User: The target is a toxin-antitoxin system protein from bacterial candidate phyla: MNKDFDNWNEDKKRLHDRVSIPFSNTREVWWCSLGINIGVEIDGKNENYERPVLILKVFNKEMLWVVPLTSKPKSNKFYFKILYGEGNESYVILSQSRILSAKRLIRKIDRLPEETFKKIIIKFKNQL
The starting binder is this antibody Fv: VH: DVQLQESGPSLVKPSQTLSLTCSVTGDSIRYYHRSWIRKFPGNRLEYMGFVTYEGDTHYNPSLKSRISITRDTSKNQYYLDLNSVTTEDTATYYCANGLAFYWGQGTLVTVSA VL: DIVLTQSPATLSVTPGNSVSLSCRASQSVDDELHWYQQKSHESPRLLIKYISERHSGIPSRFSGSGSGTDFTLSINSVETEDFGMYFCQQHDSSTNTFGGGTKLEIK

Predicted structure:
């Protein structure tokens, strides 16, 4: 698989130097510069190396625990179907959680209802 | 405010390709699924298909040999092409978001010789 | 394909009375059943999503219920602006279909 590591590396330098960091909260869905990663680790797409993520926890102002989303249907224990925004049917990828800097955040789309989020957290914990 | 507006010809001849544009204002199309739906005379609705925010397409099986949905995120537009139309394709065509939670105003397309 | 059958095709009601509109699926659907209203010369608008969740700005006189294959849209104390067409929609994992509609008209 041919991946664009070098251009992503240039974007990483730009993101690292970013000064203005958006404020974020748990249960929010954000487009995020996820980057180019290794092997089966999910990547971001387009010129910003972007993908939507769900914020599971904010540890401090800049340190976020996230799970990525995909629009490709999956039906197994590692995925949880959600609807967010204006009808984006998507799947939370429970098996690929990451700690990310808030410097990667691009745009907030929605905040999930608390009841939906509780179900996701239960399924996430059950991965252990 | 997000607005969706359909545009294209109101009259298309049989065997030609029906081509429509949805212009979106107030938000970027690249973050959301985008769909096309049509309403036939007699009030029957048909979900034609959608393009995901990742660019993948999903089409109604009854149309899959004839339909193409594409998008241009730089123009904030997405498109419907329906090939080889017949008079049975006469309908009001709507662009919509996601699972059709928000609809455009609709445009009547008549297929007639 | 999942077929959604709406009944009655036409429902005549005096404003102030309450009505129930039926949507029956040819096979069980999960919670992905939605209701739309379309008035003359307007685009459809979402009323109820996921069987029973009112969309933002929809009056409380509209409510949805049901499960499995049988679903109902209820309108308590119908107002004159409520007349028009009502459609149900289902989205299973691979399909998206609409019912044939119920026309709500003044008696």
């Amino acid at each position: 698989m041919n991946k664009d590591f070098d251009n992503w590396n240039e974007d990483k330098k730009r993101l690292h130097d970013r000064v203005s960091i958006p404020f974020s909260n748990t249960r929010e869905v954000w487009w995020c510069s996820l980057g180019i990663n290794i092997g089966v680790e999910i990547d971001g797409k387009n010129e910003n190396y972007e993908r939507p993520v769900l914020i599971l926890k904010v540890f401090n102002k800049e340190m976020l625990w996230v799970v990525p989303l995909t629009s490709k249907p999956k039906s197994n224990k590692f995925y949880f179907k959600i609807l967010y925004g204006e009808g984006n049917e998507s799947y939370v990828i429970l098996s690929q959680s990451r700690i990310l800097s808030a410097k990667r955040l691009i745009r907030k789309i929605d905040r999930l209802p608390e009841e939906t989020f509780k179900k996701i957290i239960i399924k996430f914990k059950n991965q252990l | 405010d997000v607005q969706l507006q359909e545009s294209g010809p109101s009259l298309v001849k049989p065997s030609q390709t029906l081509s429509l544009t949805c212009s979106v204002t107030g938000d970027s199309i690249r973050y959301y699924h985008r769909s096309w739906i049509r309403k036939f005379p007699g009030n029957r609705l048909e979900y034609m298909g959608f393009v995901t925010y990742e660019g993948d397409t999903h089409y109604n099986p009854s149309l899959k040999s004839r339909i193409s949905i594409t998008r241009d995120t730089s123009k904030n537009q997405y498109y419907l092409d329906l090939n080889s139309v017949t008079t049975e394709d006469t309908a009001t065509y709507y662009c919509a978001n996601g699972l059709a939670f928000y609809w455009g105003q609709g445009t009547l397309v008549t297929v007639s010789a | 394909d999942i077929v959604l059958t709406q009944s009655p095709a036409t429902l005549s009601v005096t404003p102030g009375n309450s009505v129930s509109l039926s949507c029956r699926a040819s096979q069980s659907v999960d919670d992905e059943l939605h209701w739309y209203q379309q008035k003359s010369h307007e685009s459809p608008r979402l009323l109820i999503k996921y069987i029973s969740e009112r969309h933002s700005g929809i009056p409380s006189r509209f409510s949805g219920s049901g499960s499995g294959t049988d679903f109902t849209l209820s309108i308590n104390s119908v107002e004159t602006e409520d007349f028009g067409m009502y459609f149900c929609q289902q989205h299973d994992s691979s399909t998206n279909t609409f019912g044939g509609g119920t026309k709500l008209e003044i008696k």
How does it sit?

Expert: The structures are computed, not measured, and so is every verdict on binding. Numbering runs sequentially along the heavy chain (HC), light chain (LC) and target.

HC Tyr31 and Tyr53 lie against target Trp31, while the third HC loop covers target Leu83 and Glu86. Salt bridges join HC Asp27 to target Arg107, HC Arg30 to Glu47 and Glu50, HC Glu54 to Lys45 and Arg51, and HC Asp56 to Lys72. LC Glu32 pairs with target Lys81, and LC Tyr50 touches Leu83.

User: Evaluate the effect of HC Thr52→Leu/LC His91→Met on affinity.

Expert: Predicted affinity falls sharply. HC Thr52 rests against target Ser71, and LC His91 grazes target Glu89. With both polar side chains made hydrophobic, the complex cannot be placed reliably, so neither new contacts nor blame can be assigned. The starting design remains the running best.

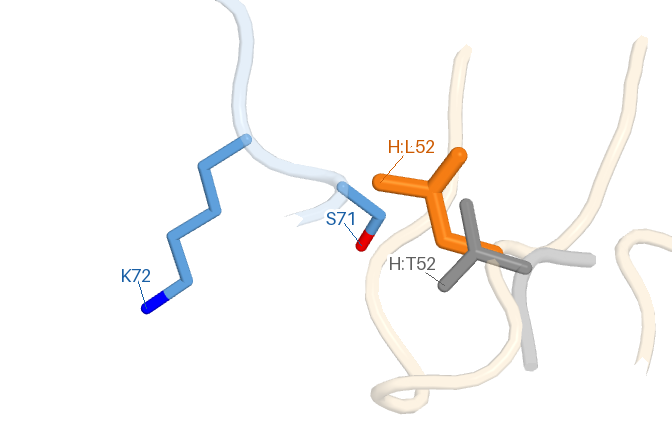
HC Thr52→Leu near target Ser71 and Lys72, with the old side chain gray, the new one orange and target residues blue. Only one of the repeated predictions is pictured each time, with dashes for its possible hydrogen bonds; some don't hold up in repeat predictions, and the text doesn't count them.

User: What would you expect HC His33→Asn/Leu99→Val to do to binding?

Expert: Probably strengthen it. Asn33 keeps the histidine's hydrogen bonds to target Asn88 and Glu89. Val99 still touches target Leu83 and adds a main-chain hydrogen bond with Gly87, while LC His91 now engages target Lys81 and Leu83. Smaller side chains may allow a closer approach, though their contributions cannot be separated. This candidate becomes the running best.

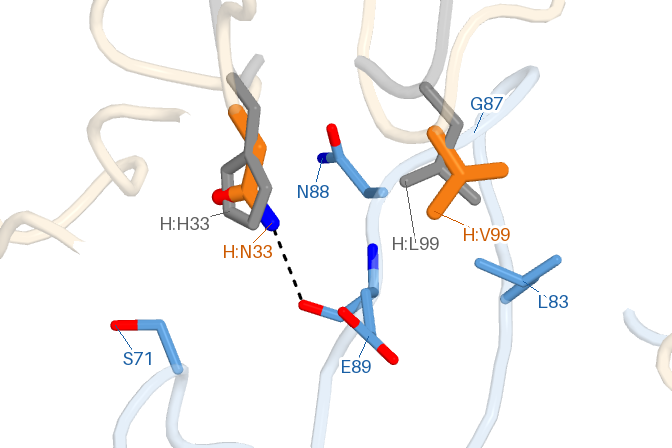
HC His33→Asn/Leu99→Val with target Leu83, Gly87, Asn88 and Glu89.

User: Does HC Asn33→His/Phe101→Ile cost us anything?

Expert: Yes, a great deal of predicted binding. The restored His33 makes the same contacts as asparagine. However, Phe101 spans target Leu83, Glu86 and Gly87, whereas Ile101 reaches only Glu86. Hydrogen bonds from HC Tyr53 to target Ser71 and LC His91 to target Lys81 also disappear. Losing the broad ring is a plausible cause, but the reversion may contribute. Neither substitution stays.

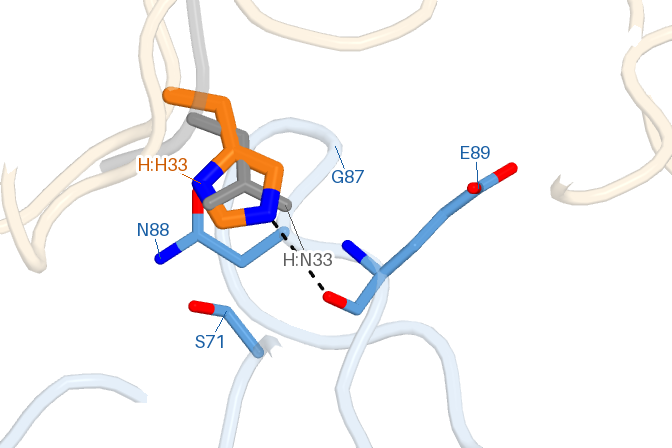
HC Asn33→His beside target Ser71, Asn88 and Glu89.

User: Relative to the running best, is LC Glu32→Trp tighter or looser?

Expert: Tighter, by prediction. The glutamate forms a salt bridge with target Lys81 but sits near the like-charged Glu89. Tryptophan lies along target Lys81, Ile82 and Leu83, and HC Val99 settles against Gly87. Wider nonpolar contact and relief of repulsion apparently outweigh the salt bridge. Trp32 is carried forward.

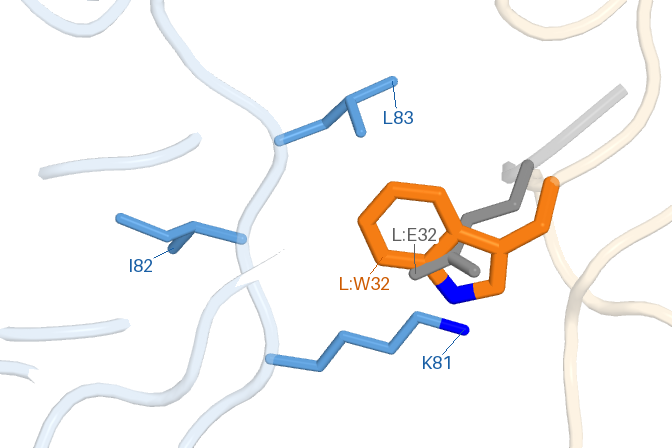
LC Glu32→Trp with target Lys81, Ile82 and Leu83.

User: Evaluate LC Ser93→Asp/Asn96→Tyr.

Expert: Predicted affinity increases. Ser93 only brushes target Lys81, and Asp93 has no lasting contact. Asn96 has none either, but the longer Tyr96 reaches target Glu89, resting against it and forming a hydrogen bond. That suggests the tyrosine matters more, although it is not tested alone. Both join the running best.

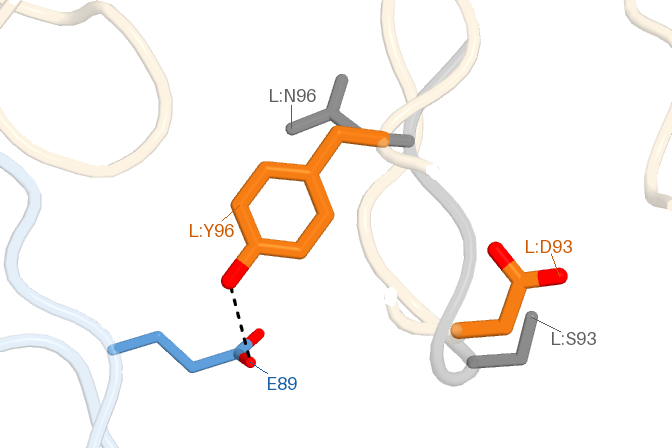
LC Ser93→Asp/Asn96→Tyr with target Glu89.

User: What should HC Phe101→Tyr/LC Asp92→Tyr do to binding strength?

Expert: Probably weaken it. LC position 92 holds target Lys81 through a backbone hydrogen bond with either side chain. HC Tyr101 keeps target Glu86 and Gly87 but leaves Leu83. HC Val99 no longer rests on Gly87, and hydrogen bonds from HC Tyr53 to target Thr70 and LC His91 to target Glu89 vanish. The pair is dropped.

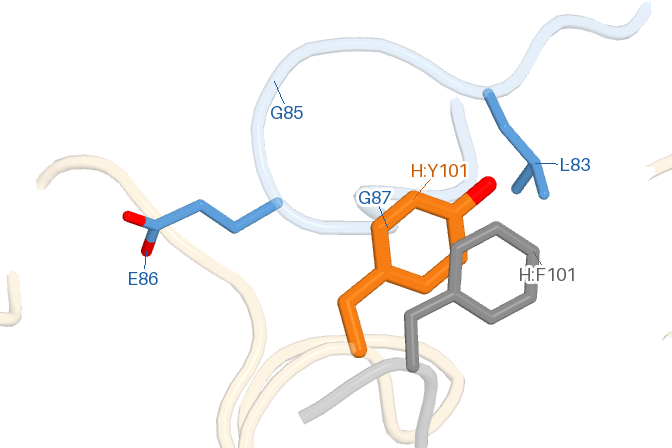
HC Phe101→Tyr near target Leu83, Glu86 and Gly87.

User: Is there a cost to HC Phe101→Tyr/LC His91→Val?

Expert: Yes, modelled binding declines. HC Tyr101 again misses target Leu83. LC Val91 retains the backbone bond to target Lys81 but gives up the histidine's contacts with Leu83 and Glu89, although LC Ser94 picks up Glu89. HC Val99 again loses its fit against target Gly87, and the HC Tyr53 bond to Thr70 breaks. The running best stands.

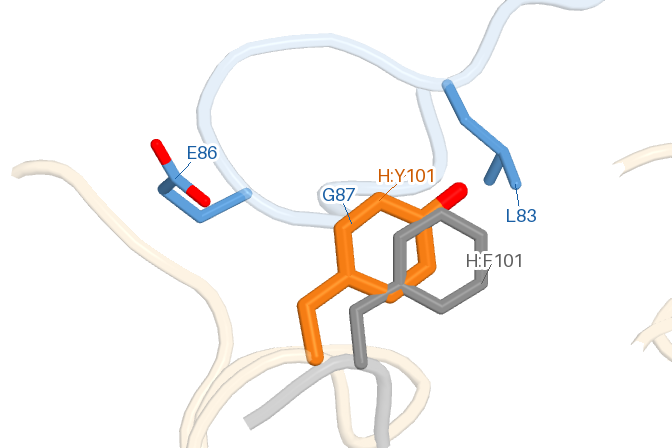
HC Phe101→Tyr alongside target Leu83, Glu86 and Gly87.

User: Is HC Phe101→Tyr alone tighter or looser than the running best?

Expert: Looser in the prediction, so it could account for the previous two losses. Here the ring still touches target Leu83, Glu86 and Gly87. The recurring casualty is HC Val99's fit against Gly87, suggesting that the added hydroxyl unsettles the loop in this background. Phe101 stays.

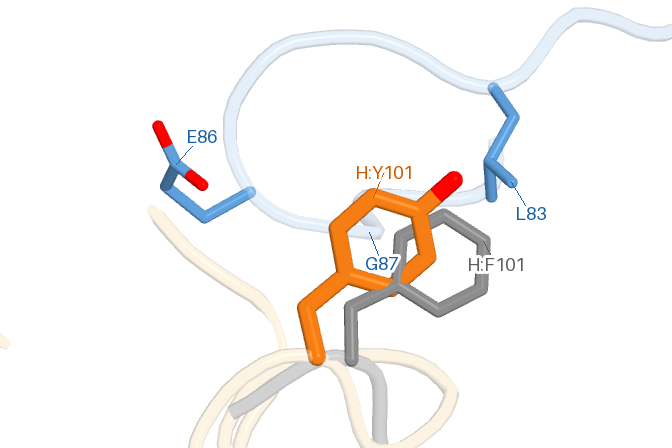
HC Phe101→Tyr with target Leu83, Glu86 and Gly87.

User: Assess the effect of LC Tyr50→Phe/His91→Val on affinity.

Expert: No discernible effect is predicted. Phe50 meets target Leu83 as tyrosine does, so the hydroxyl looks dispensable. Val91 keeps the backbone bond to target Lys81 while losing Leu83 and Glu89, and a new bond from LC Ser94 to Glu89 may compensate. The running best is unchanged.

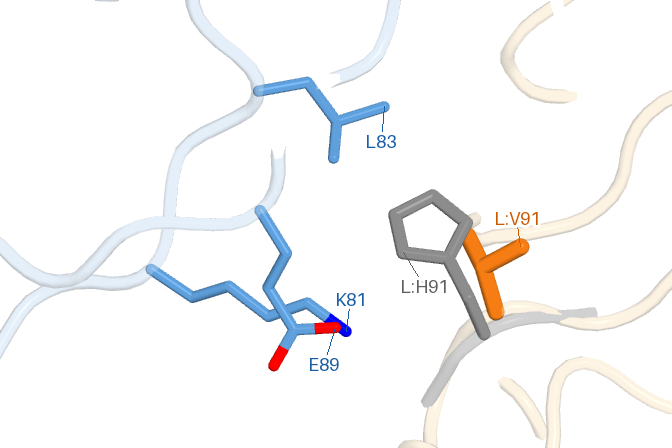
LC His91→Val near target Lys81, Leu83 and Glu89.

User: What do you expect from HC Tyr53→Met/Asn97→Glu?

Expert: Probably much weaker binding. Tyr53 nestles among target Trp31, Pro52, Ser71, Tyr84 and Ser90, hydrogen-bonding to Ser90 and the backbone of Thr70 and Ser71. Methionine keeps only Trp31 and Pro52. Glu97 loses asparagine's bond to the target Glu86 backbone and brings a negative charge toward that acidic residue. The salt bridge from HC Glu54 to target Lys45 goes too. Either substitution could hurt, and both are discarded.

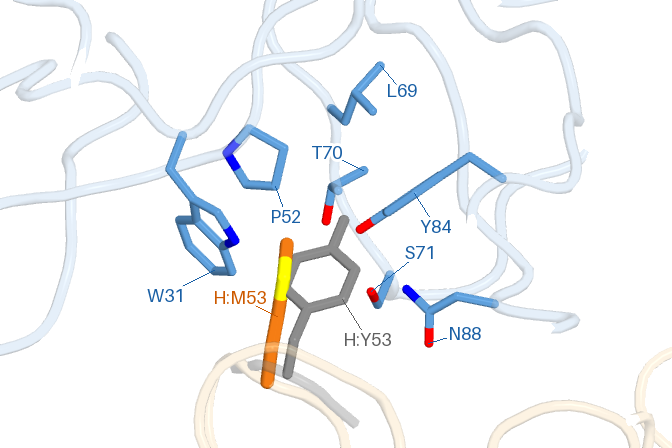
HC Tyr53→Met among target Trp31, Pro52, Thr70, Ser71 and Tyr84.

User: Do we give up any binding with HC Tyr53→Phe/Glu54→Asp?

Expert: Yes, a loss is predicted. Phe53 preserves much of the ring contact but loses target Tyr84 and all the tyrosine's hydrogen bonds. The shorter Asp54 still pairs with target Lys45 and Arg51, but no longer bonds to Thr70. Ring and charge alone seem insufficient for this polar patch, so Tyr53 and Glu54 remain.

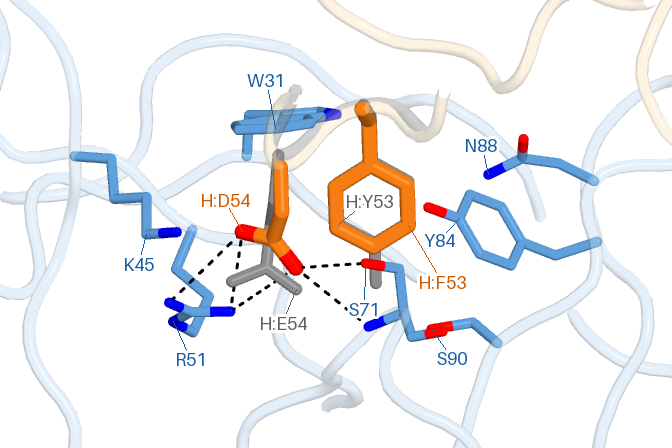
HC Tyr53→Phe/Glu54→Asp with target Trp31, Lys45, Arg51, Ser71 and Ser90.

User: Against the running best, is HC Arg34→Tyr/Phe101→Tyr tighter or looser?

Expert: It is predicted to be tighter. Since Phe101→Tyr alone does worse in the same background, the difference points to Arg34→Tyr. Neither residue at 34 makes steady target contact, so the effect is presumably indirect, perhaps through loop support. Tyr101 covers target Glu86 and Gly87 without Leu83, HC Val99 stays against Gly87, and HC Tyr32 gains target Tyr84. Both substitutions are kept.

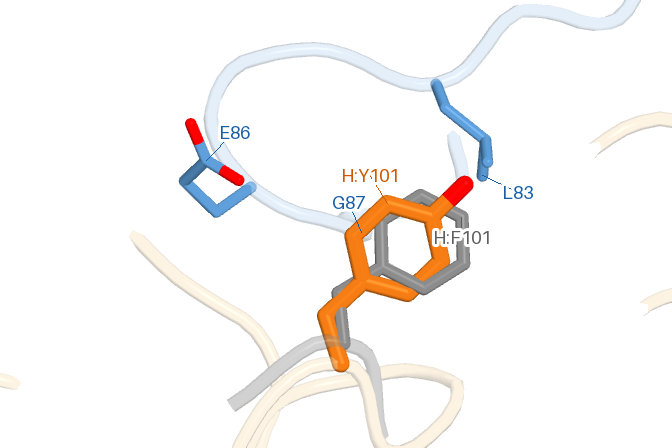
HC Phe101→Tyr beside target Leu83, Glu86 and Gly87.

User: Evaluate HC Tyr31→Lys/LC Tyr50→Val.

Expert: Computed affinity decreases. HC Tyr31 lies against target Trp31, Arg107 and Ile109 and makes a backbone hydrogen bond to Tyr84. Lysine keeps only Arg107, putting like charges together, and the salt bridges from HC Asp27 to Arg107 and HC Arg30 to Glu47 disappear. LC Val50 scarcely reaches target Leu83. Both lost rings may matter, and the candidate is set aside.

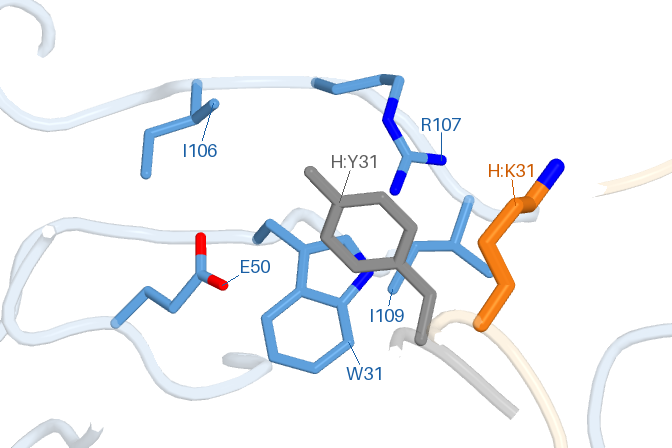
HC Tyr31→Lys near target Trp31, Arg107 and Ile109.

User: What is HC Tyr32→Ile likely to do to binding?

Expert: Probably weaken it. Tyr32 touches target Tyr84, Asn88 and Ile109 and hydrogen-bonds to Arg107, while isoleucine retains only Asn88. HC Tyr31 and Tyr53 also lose hold of target Tyr84, suggesting that this ring helps organize its neighbours. Tyr32 stays.

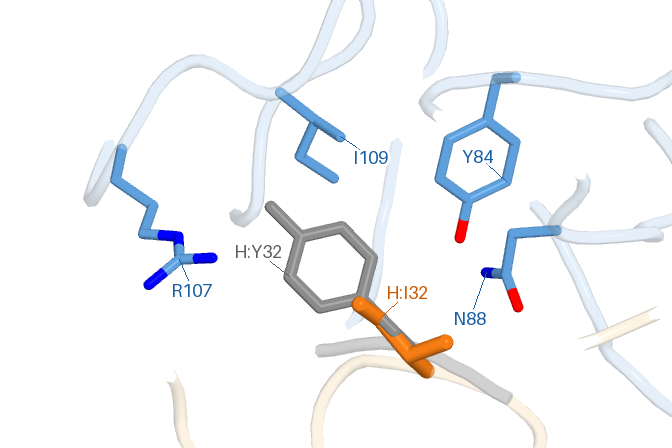
HC Tyr32→Ile with target Tyr84, Asn88, Arg107 and Ile109.

User: Which design is best overall?

Expert: The one carrying HC His33→Asn/Arg34→Tyr/Leu99→Val/Phe101→Tyr and LC Glu32→Trp/Ser93→Asp/Asn96→Tyr. It is confidently modelled and predicted to bind far better than the start.

Its sequence is: VH: DVQLQESGPSLVKPSQTLSLTCSVTGDSIRYYNYSWIRKFPGNRLEYMGFVTYEGDTHYNPSLKSRISITRDTSKNQYYLDLNSVTTEDTATYYCANGVAYYWGQGTLVTVSA VL: DIVLTQSPATLSVTPGNSVSLSCRASQSVDDWLHWYQQKSHESPRLLIKYISERHSGIPSRFSGSGSGTDFTLSINSVETEDFGMYFCQQHDDSTYTFGGGTKLEIK

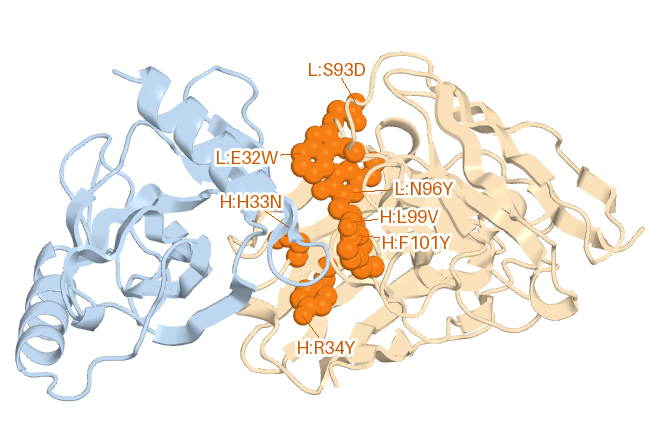
The whole final complex, with the target pale blue, the binder pale orange and side chains that differ from the start as orange spheres.

User: What does this target want from a binder?

Expert: The predictions favor tyrosines at HC 31, 32 and 53, combining ring contact with hydrogen bonding around target Trp31, Tyr84 and Ser71. Complementary charges at HC Asp27, Arg30, Glu54 and Asp56 accompany them, though none is tested alone.

Along target Lys81 to Glu89, they favor tryptophan at LC 32, an aromatic ring at LC 50, tyrosine at LC 96 (tested only with Asp93), and the compact pair HC Asn33 and Val99. HC 101 appears to need a ring, with tyrosine favored only alongside HC Tyr34.

They disfavor candidates that trade these rings for aliphatic side chains, strip the hydrogen bonds of HC Tyr53, make HC 52 and LC 91 hydrophobic together, or bring like charges near target Arg107, Glu86 or Glu89.